The target is a WD-40 repeat-containing protein from Richelia sinica, possibly a single domain of it.

Target sequence: MYENTGFFMTTYSATSDWQVNNSLSLHRLERAIAVAGQEFSLILACCNSIPKQQQITTLLTTSSTLDIQAVNLSPETTTLYTTINDLLGQTQPAALIINGLEAVVEINQLLLSTNFIRNEFPKRFHCPIVLWVNDEILTKLVWLAPDLKNWAATTIRFELPAIQPVCLGT

Starting nanobody (VHH), numbered sequentially along the chain: QVQLQESGGGLVQPGGSLRLSCAASGSITSNVVWGWYRQAPGKQREPVAISITPSNLQYAEPVKGRFTISRDNAQNKVYLQMNSLKPEDTAVYYCWLLDLDRKTNSWGQGTQVTVSS

Predicted structure:
């Protein structure tokens, strides 16, 4: 047994590095919302942490001067368009933020349906729609909803803290 | 390699009907999505009908109530029944297949539908 129990001292990655990166991404997201005006656009925000997605969503909805509304999809959601339309009724927010794709049971059917009817979104919604995704959902978008994916001007990525192994004797 | 071949296009008068069919050659799995798209001259290709599962069928707004998608899994075919045809339906119609297990998709070569008096 050559290298059975090697311990390596590594520097702990500072949480402030990911906080600086996420501050820049937040500014990009805020700018993408503001530049859209009263026109439909699709904005992809990627974060692999649901609590972090919720934290950023809360920050945007409470600290912005714009009327930014959040929609939390249930696991039983089958269509994105109808779900948003029913929740909004006649209201017209300045932006929509969609959470909960990771929990949707029939995610493949939801993405295929959304891609198929994508041209109905700009007819009904006159604001940017921010779609929270993780890496798995983003991969599914590429092959299940490529036309919808092509509408997104950019994907804005939010980072998580990098935690390095701590060597014995710390 | 899956190849798709459409048939059943042609010239028809307004109010008439056509039935398009599309056959897949090659090996496909049972977990597939079938679709019909169309492209009119000078326009982008647009969705017409999709069969996500045998029972999950969706239609573009301009064709709801007039067109019906169906499939024959035993023969690896998809159909589009087009009723009450309008001049606006004039386009090249394309068959599309997505194999969810193989993560591949295929397009047919297209069949012309012309609705004119």
């Amino acid at each position: 047994m050559y290298e059975n129990t090697g311990f390596f001292m590594t520097t702990y990655s500072a949480t402030s590095d990911w906080q600086v990166n996420n501050s820049l991404s937040l500014h990009r997201l805020e700018r993408a919302i503001a530049v859209a005006g009263q026109e439909f656009s699709l904005i992809l925000a990627c974060c692999n942490s649901i609590p972090k997605q919720q934290q950023i969503t809360t920050l945007l909805t409470t600290s912005s001067t714009l009327d930014i509304q959040a929609v939390n999809l249930s696991p039983e959601t089958t269509t994105l368009y109808t779900t948003i339309n029913d929740l909004l009724g006649q209201t017209q927010p300045a932006a929509l933020i969609i959470n909960g794709l990771e929990a949707v049971v029939e995610i493949n059917q939801l993405l295929l349906s959304t891609n198929f009817i994508r041209n109905e979104f700009p007819k009904r919604f006159h604001c940017p729609i921010v779609l929270w995704v993780n890496d798995e959902i983003l991969t599914k978008l590429v092959w299940l909803a490529p036309d919808l994916k092509n509408w997104a001007a950019t994907t804005i990525r939010f980072e998580l803290p990098a935690i390095q192994p701590v060597c014995l004797g710390t | 390699q899956v190849q798709l071949q459409e048939s059943g296009g042609g010239l028809v008068q307004p109010g008439g009907s056509l039935r398009l069919s599309c056959a897949a050659s090659g090996s496909i799995t049972s977990n597939v999505v079938w679709g019909w798209y169309r492209q009119a001259p000078g326009k982008q290709r647009e969705p017409v009908a999709i069969s996500i599962t045998p029972s999950n069928l969706q239609y573009a707004e301009p064709v709801k109530g007039r067109f019906t998608i169906s499939r024959d899994n035993a023969q690896n075919k998809v159909y589009l029944q087009m009723n009450s045809l309008k001049p606006e339906d004039t386009a090249v119609y394309y068959c599309w297949l997505l194999d969810l297990d193989r993560k591949t998709n295929s397009w047919g070569q297209g069949t012309q539908v012309t609705v004119s008096s």

All structures here, and all gains, losses and ties, come from computation rather than measurement.

## Variant 1: I52L

I52L, in the binder's CDR2, was disfavored by the calculation. Neither the starting design nor this variant could be placed reliably on the target, so no contacts explained why leucine fared worse than its isomer. The starting design remained the baseline.

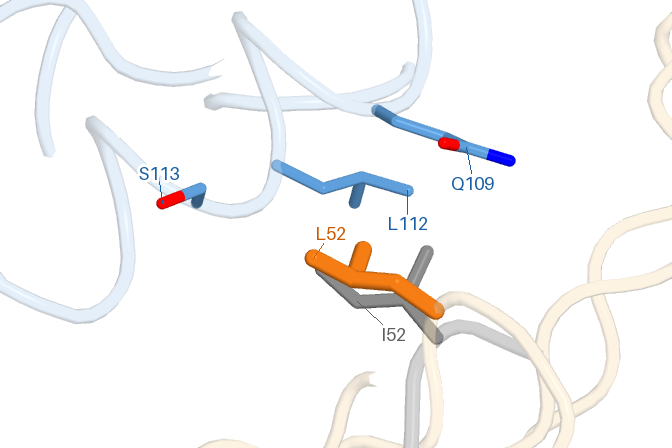
I52L near target Gln109, Leu112 and Ser113, with the old side chain in gray, the new one in orange and target residues in blue. In every panel, a dashed line is a polar contact in that particular model; the description keeps to bonds found in a majority of the models.

## Variant 2: I52M

Methionine at the same position, I52M, gave a predicted loss. The longer, more flexible side chain left the binding mode just as uncertain, and Ile52 was kept.

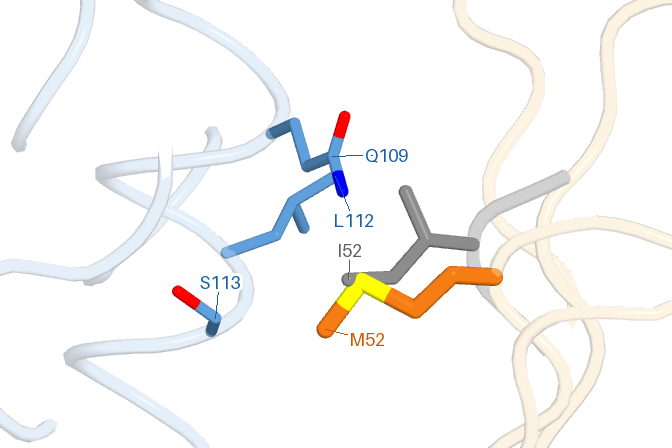
I52M with target Gln109, Leu112 and Ser113.

## Variant 3: I50W

The CDR2 edit I50W was inferior by the score. It put a bulky aromatic group in place of a compact aliphatic one, but without a trustworthy pose the loss could not be traced to any contact. Ile50 stayed.

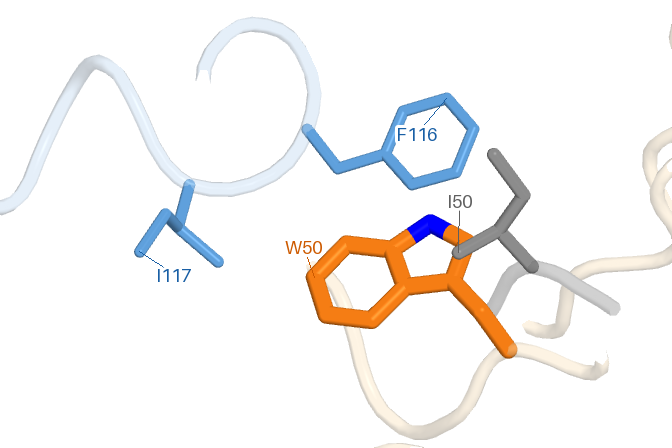
I50W with target Phe116 and Ile117.

## Variant 4: V33Y

In CDR1, V33Y was disfavored by the calculation. Tyrosine added a ring and a hydroxyl, yet the nanobody still found no well-defined position, leaving the cause unclear. The baseline was unchanged.

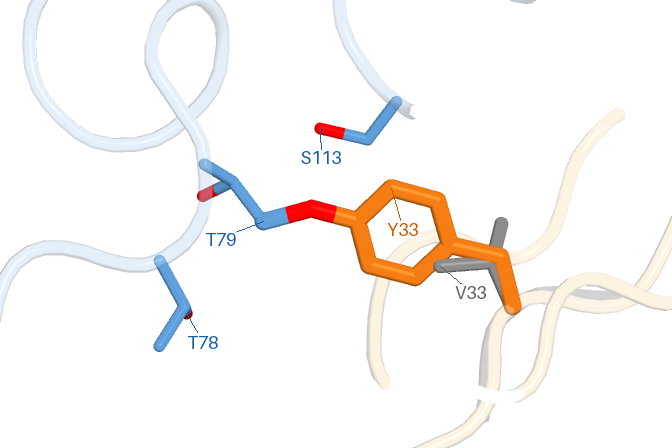
V33Y with target Thr78, Thr79 and Ser113, the old binder overlaid on the new pose.

## Variant 5: N105R

N105R, in CDR3, brought a large predicted gain. With Asn105 there had been no dependable pose; Arg105 now hydrogen-bonded to the backbone of Trp143, in a target helix, and packed against that residue. Arginine carries several hydrogen-bond donors at the end of a long chain, and this combination of reach and packing surface probably helped anchor the loop. The variant became the baseline.

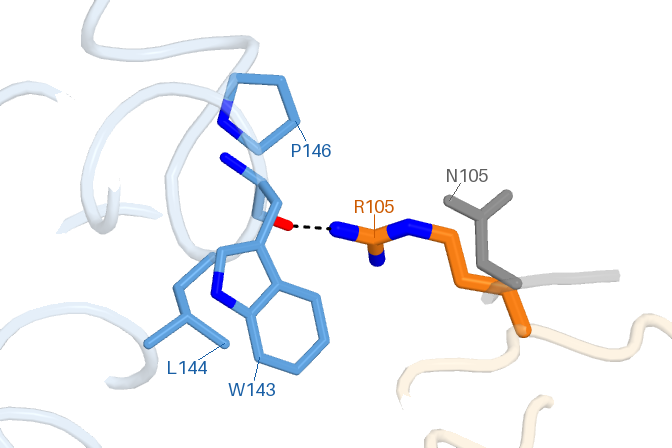
N105R with target Trp143, Leu144 and Pro146.

## Variant 6: R105V

The calculation strongly disfavored R105V. Arginine's hydrogen bond and packing at target Trp143 gave way to an uncertain pose. Valine is short and has no side-chain donor, so it presumably could not supply the same anchor. Arg105 was retained.

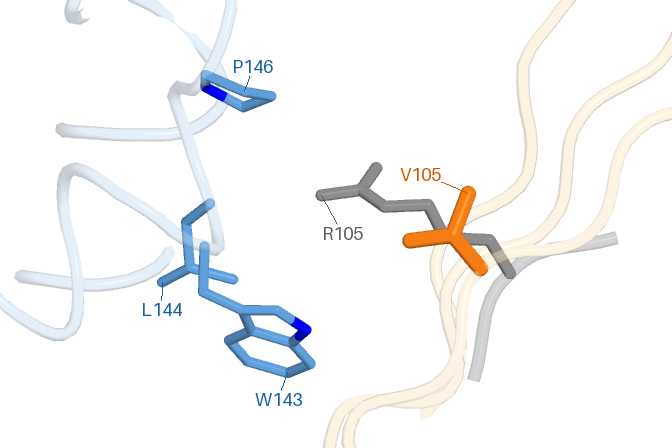
R105V with target Trp143, Leu144 and Pro146.

## Variant 7: R105Q

R105Q was far inferior by the score. Glutamine can donate hydrogen bonds, but Gln105 made no lasting contact with Trp143 or any other target residue. Polarity alone seemed insufficient without arginine's length or charged tip, and the baseline stood.

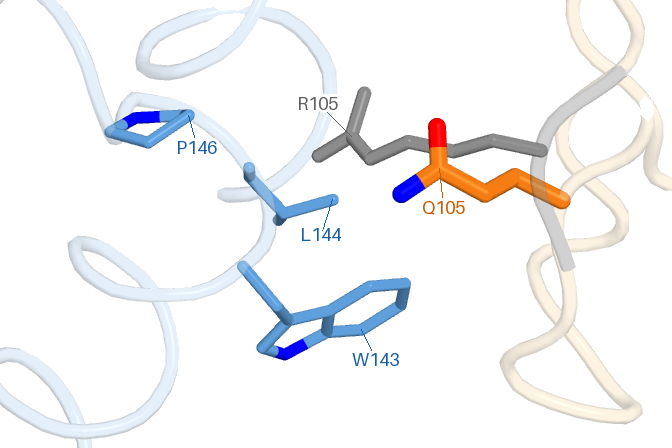
R105Q with target Trp143, Leu144 and Pro146.

## Variant 8: K103Q

A predicted loss followed K103Q, also in CDR3. Both Lys103 and Gln103 packed against target Trp143, so the contacts did not account for the difference. Lysine's long hydrocarbon stem and positive charge may suit an aromatic neighbor better than a neutral amide does. Lys103 was kept.

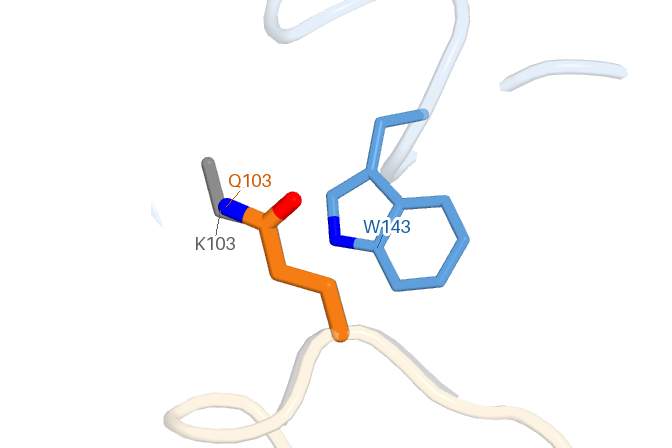
K103Q with target Trp143.

## Variant 9: R105S

R105S was heavily disfavored by the calculation. The small serine lost both interactions with target Trp143, formed no stable replacement, and the nanobody shifted its pose. Asparagine, valine, glutamine and serine had now all fallen well short, supporting the inference that the arginine held the binder in place. It remained in the baseline.

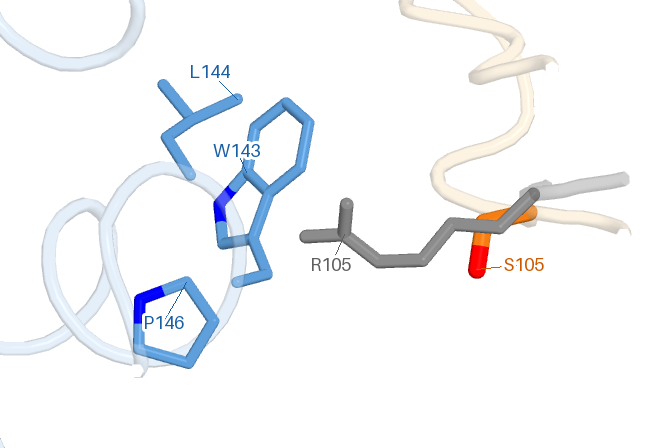
R105S with target Trp143, Leu144 and Pro146.

## Variant 10: Y59F

Y59F, in CDR2, was essentially neutral by the score. Tyr59 only grazed target Phe116, and Phe59 did the same. The hydroxyl apparently contributed little at this edge of the interface, and the edit was not carried forward.

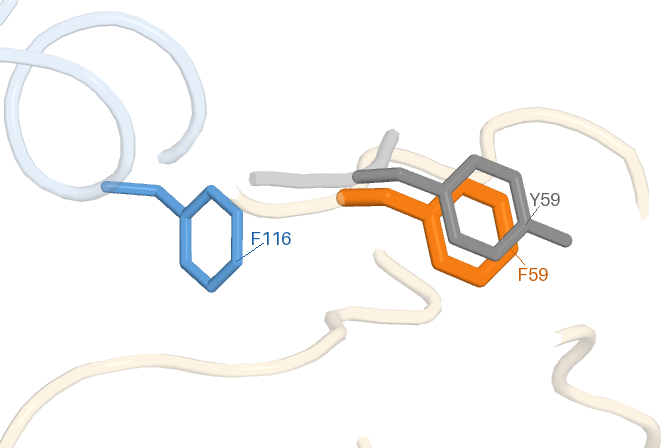
Y59F with target Phe116.

## Variant 11: N56F

The calculation strongly favored N56F, another CDR2 edit. Asn56 had formed a hydrogen bond with target Gln109. Phe56 gave that up and instead packed against Thr78 and Thr79 in a target loop, as well as Gln109 and Ser113 in a helix.

Although these target residues are all polar, their methyl and methylene groups offer surface for a ring to rest on. Bridging loop and helix was probably worth more than the hydrogen bond, for which water could compete. The new baseline carried N56F/N105R.

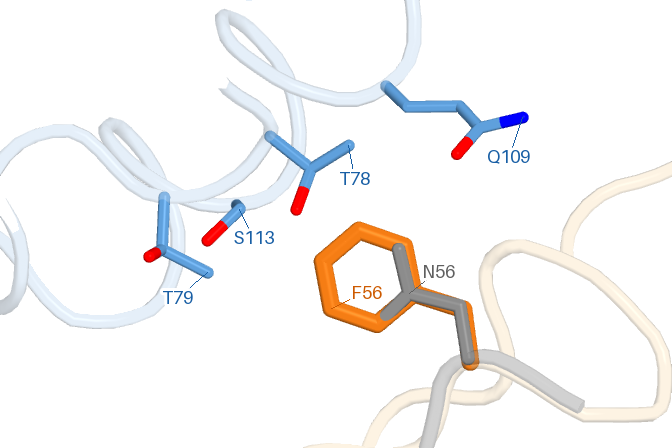
N56F with target Thr78, Thr79, Gln109 and Ser113.

## Variant 12: I52Y

I52Y produced a large predicted loss. In the baseline, Ile52 lay against target Gln109, Leu112 and Ser113; with tyrosine, the pose became unreliable. Together with the earlier losses for leucine and methionine, this suggested a preference for isoleucine's compact, beta-branched shape beyond simple hydrophobicity. Ile52 stayed.

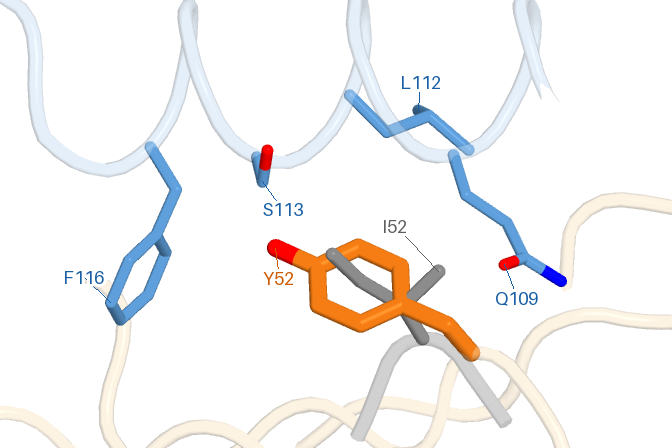
I52Y with target Gln109, Leu112, Ser113 and Phe116.

## Variant 13: L98I

The CDR3 edit L98I made no appreciable difference to the calculation. Leu98 and Ile98 both packed against target Trp143, so this contact appeared to tolerate either branching pattern. The baseline kept leucine.

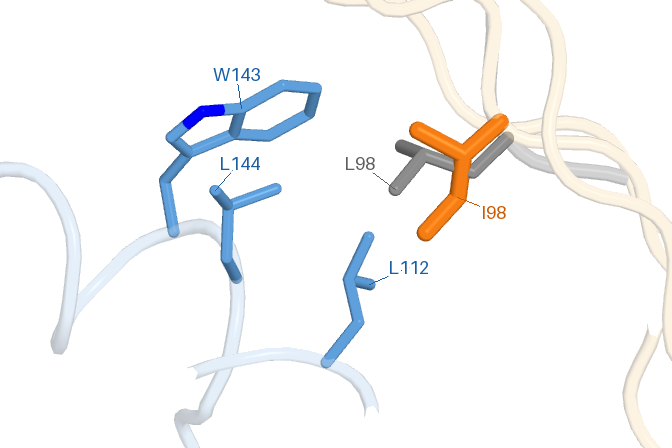
L98I with target Leu112, Trp143 and Leu144.

## Variant 14: F56Q

By the score, F56Q was far inferior. Gln56 still touched target Gln109 but lost the ring's contacts with Thr78, Thr79 and Ser113. Elsewhere, the binder's Glu61 no longer sat close to target Glu120, yet any relief from separating these negative charges did not rescue the variant. Both amides tried at position 56 thus trailed phenylalanine, probably because they covered less of the patch. Phe56 was retained.

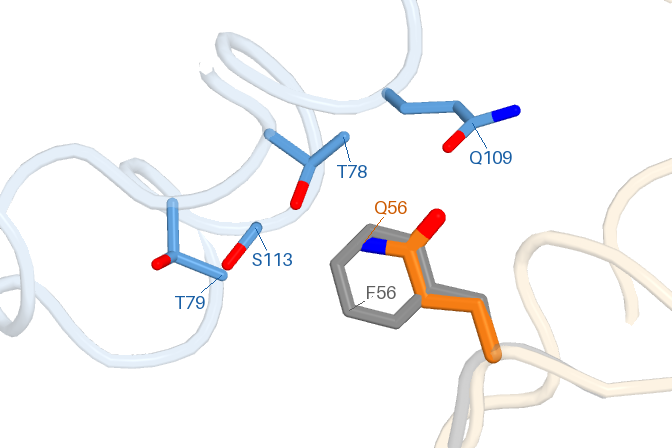
F56Q with target Thr78, Thr79, Gln109 and Ser113.

## Variant 15: K103P

K103P led to a large predicted loss. Pro103 packed against target Trp143 as lysine had, so the contacts again offered no explanation. Like glutamine, proline removed the positive charge; it also restricts the backbone and lacks an amide hydrogen, which may have strained CDR3 and deepened the loss. The baseline was unchanged.

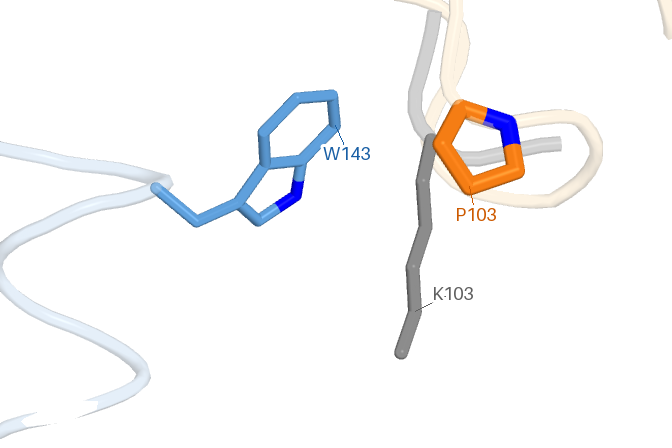
K103P with target Trp143.

## Variant 16: I50Y

I50Y was strongly disfavored by the calculation. Tyr50 preserved isoleucine's contact with target Phe116, and the binder's Arg105 even regained packing against Trp143, which it had lacked in the current baseline. The contacts therefore did not explain the result. Since tryptophan had also lost here, a large ring may fit this position poorly. Ile50 was kept.

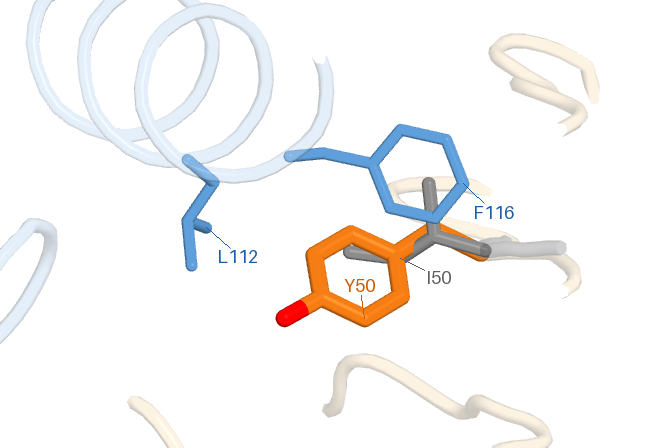
I50Y with target Leu112 and Phe116.

## The resulting design

The best design was N56F/N105R, far superior to the start by the score and now with a confidently predicted interface.

Final sequence: QVQLQESGGGLVQPGGSLRLSCAASGSITSNVVWGWYRQAPGKQREPVAISITPSFLQYAEPVKGRFTISRDNAQNKVYLQMNSLKPEDTAVYYCWLLDLDRKTRSWGQGTQVTVSS

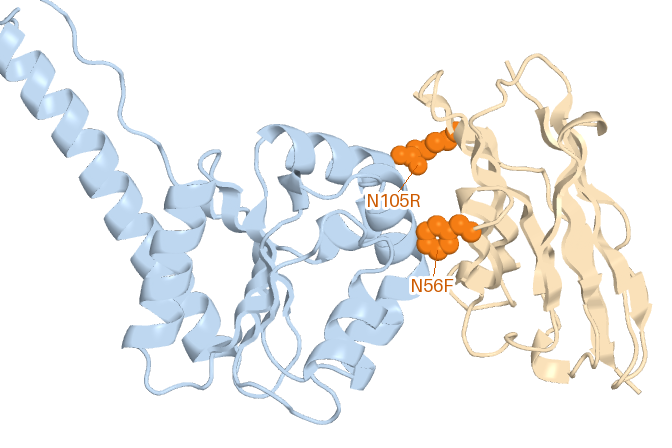
The whole final complex, with the target in pale blue, the binder in pale orange and the side chains changed by N56F/N105R as orange spheres.

## What this target wants from a binder

The predictions favored a binder that engaged two largely helical patches. At target Trp143, they favored arginine at binder position 105, hydrogen-bonded to the target backbone, with Leu98, Leu100 and Lys103 packed against the tryptophan. Position 98 accepted isoleucine equally well, whereas position 103 preferred lysine to glutamine or proline.

Along the target stretch from Gln109 to Phe116, the predictions favored mostly nonpolar packing from CDR2: phenylalanine at 56, reaching across to target Thr78 and Thr79, and isoleucine at both 50 and 52. The binder's Pro47, Thr53 and Gln58 completed this patch, with Gln58 hydrogen-bonded to target Ser113, but none was varied. Position 59 was peripheral and took either tyrosine or phenylalanine. Binder Glu61 remained near target Glu120, a possible repulsion that no edit tested directly.

The calculations argued against shorter, neutral side chains at 105, amides at 56, large aromatics at 50 and 52, and even leucine or methionine at 52. Tyrosine at 33 also lost, though it was tried only before a reliable pose had emerged. An aromatic ring was favored where it spanned additional target surface, while added bulk alone brought no predicted gain in binding.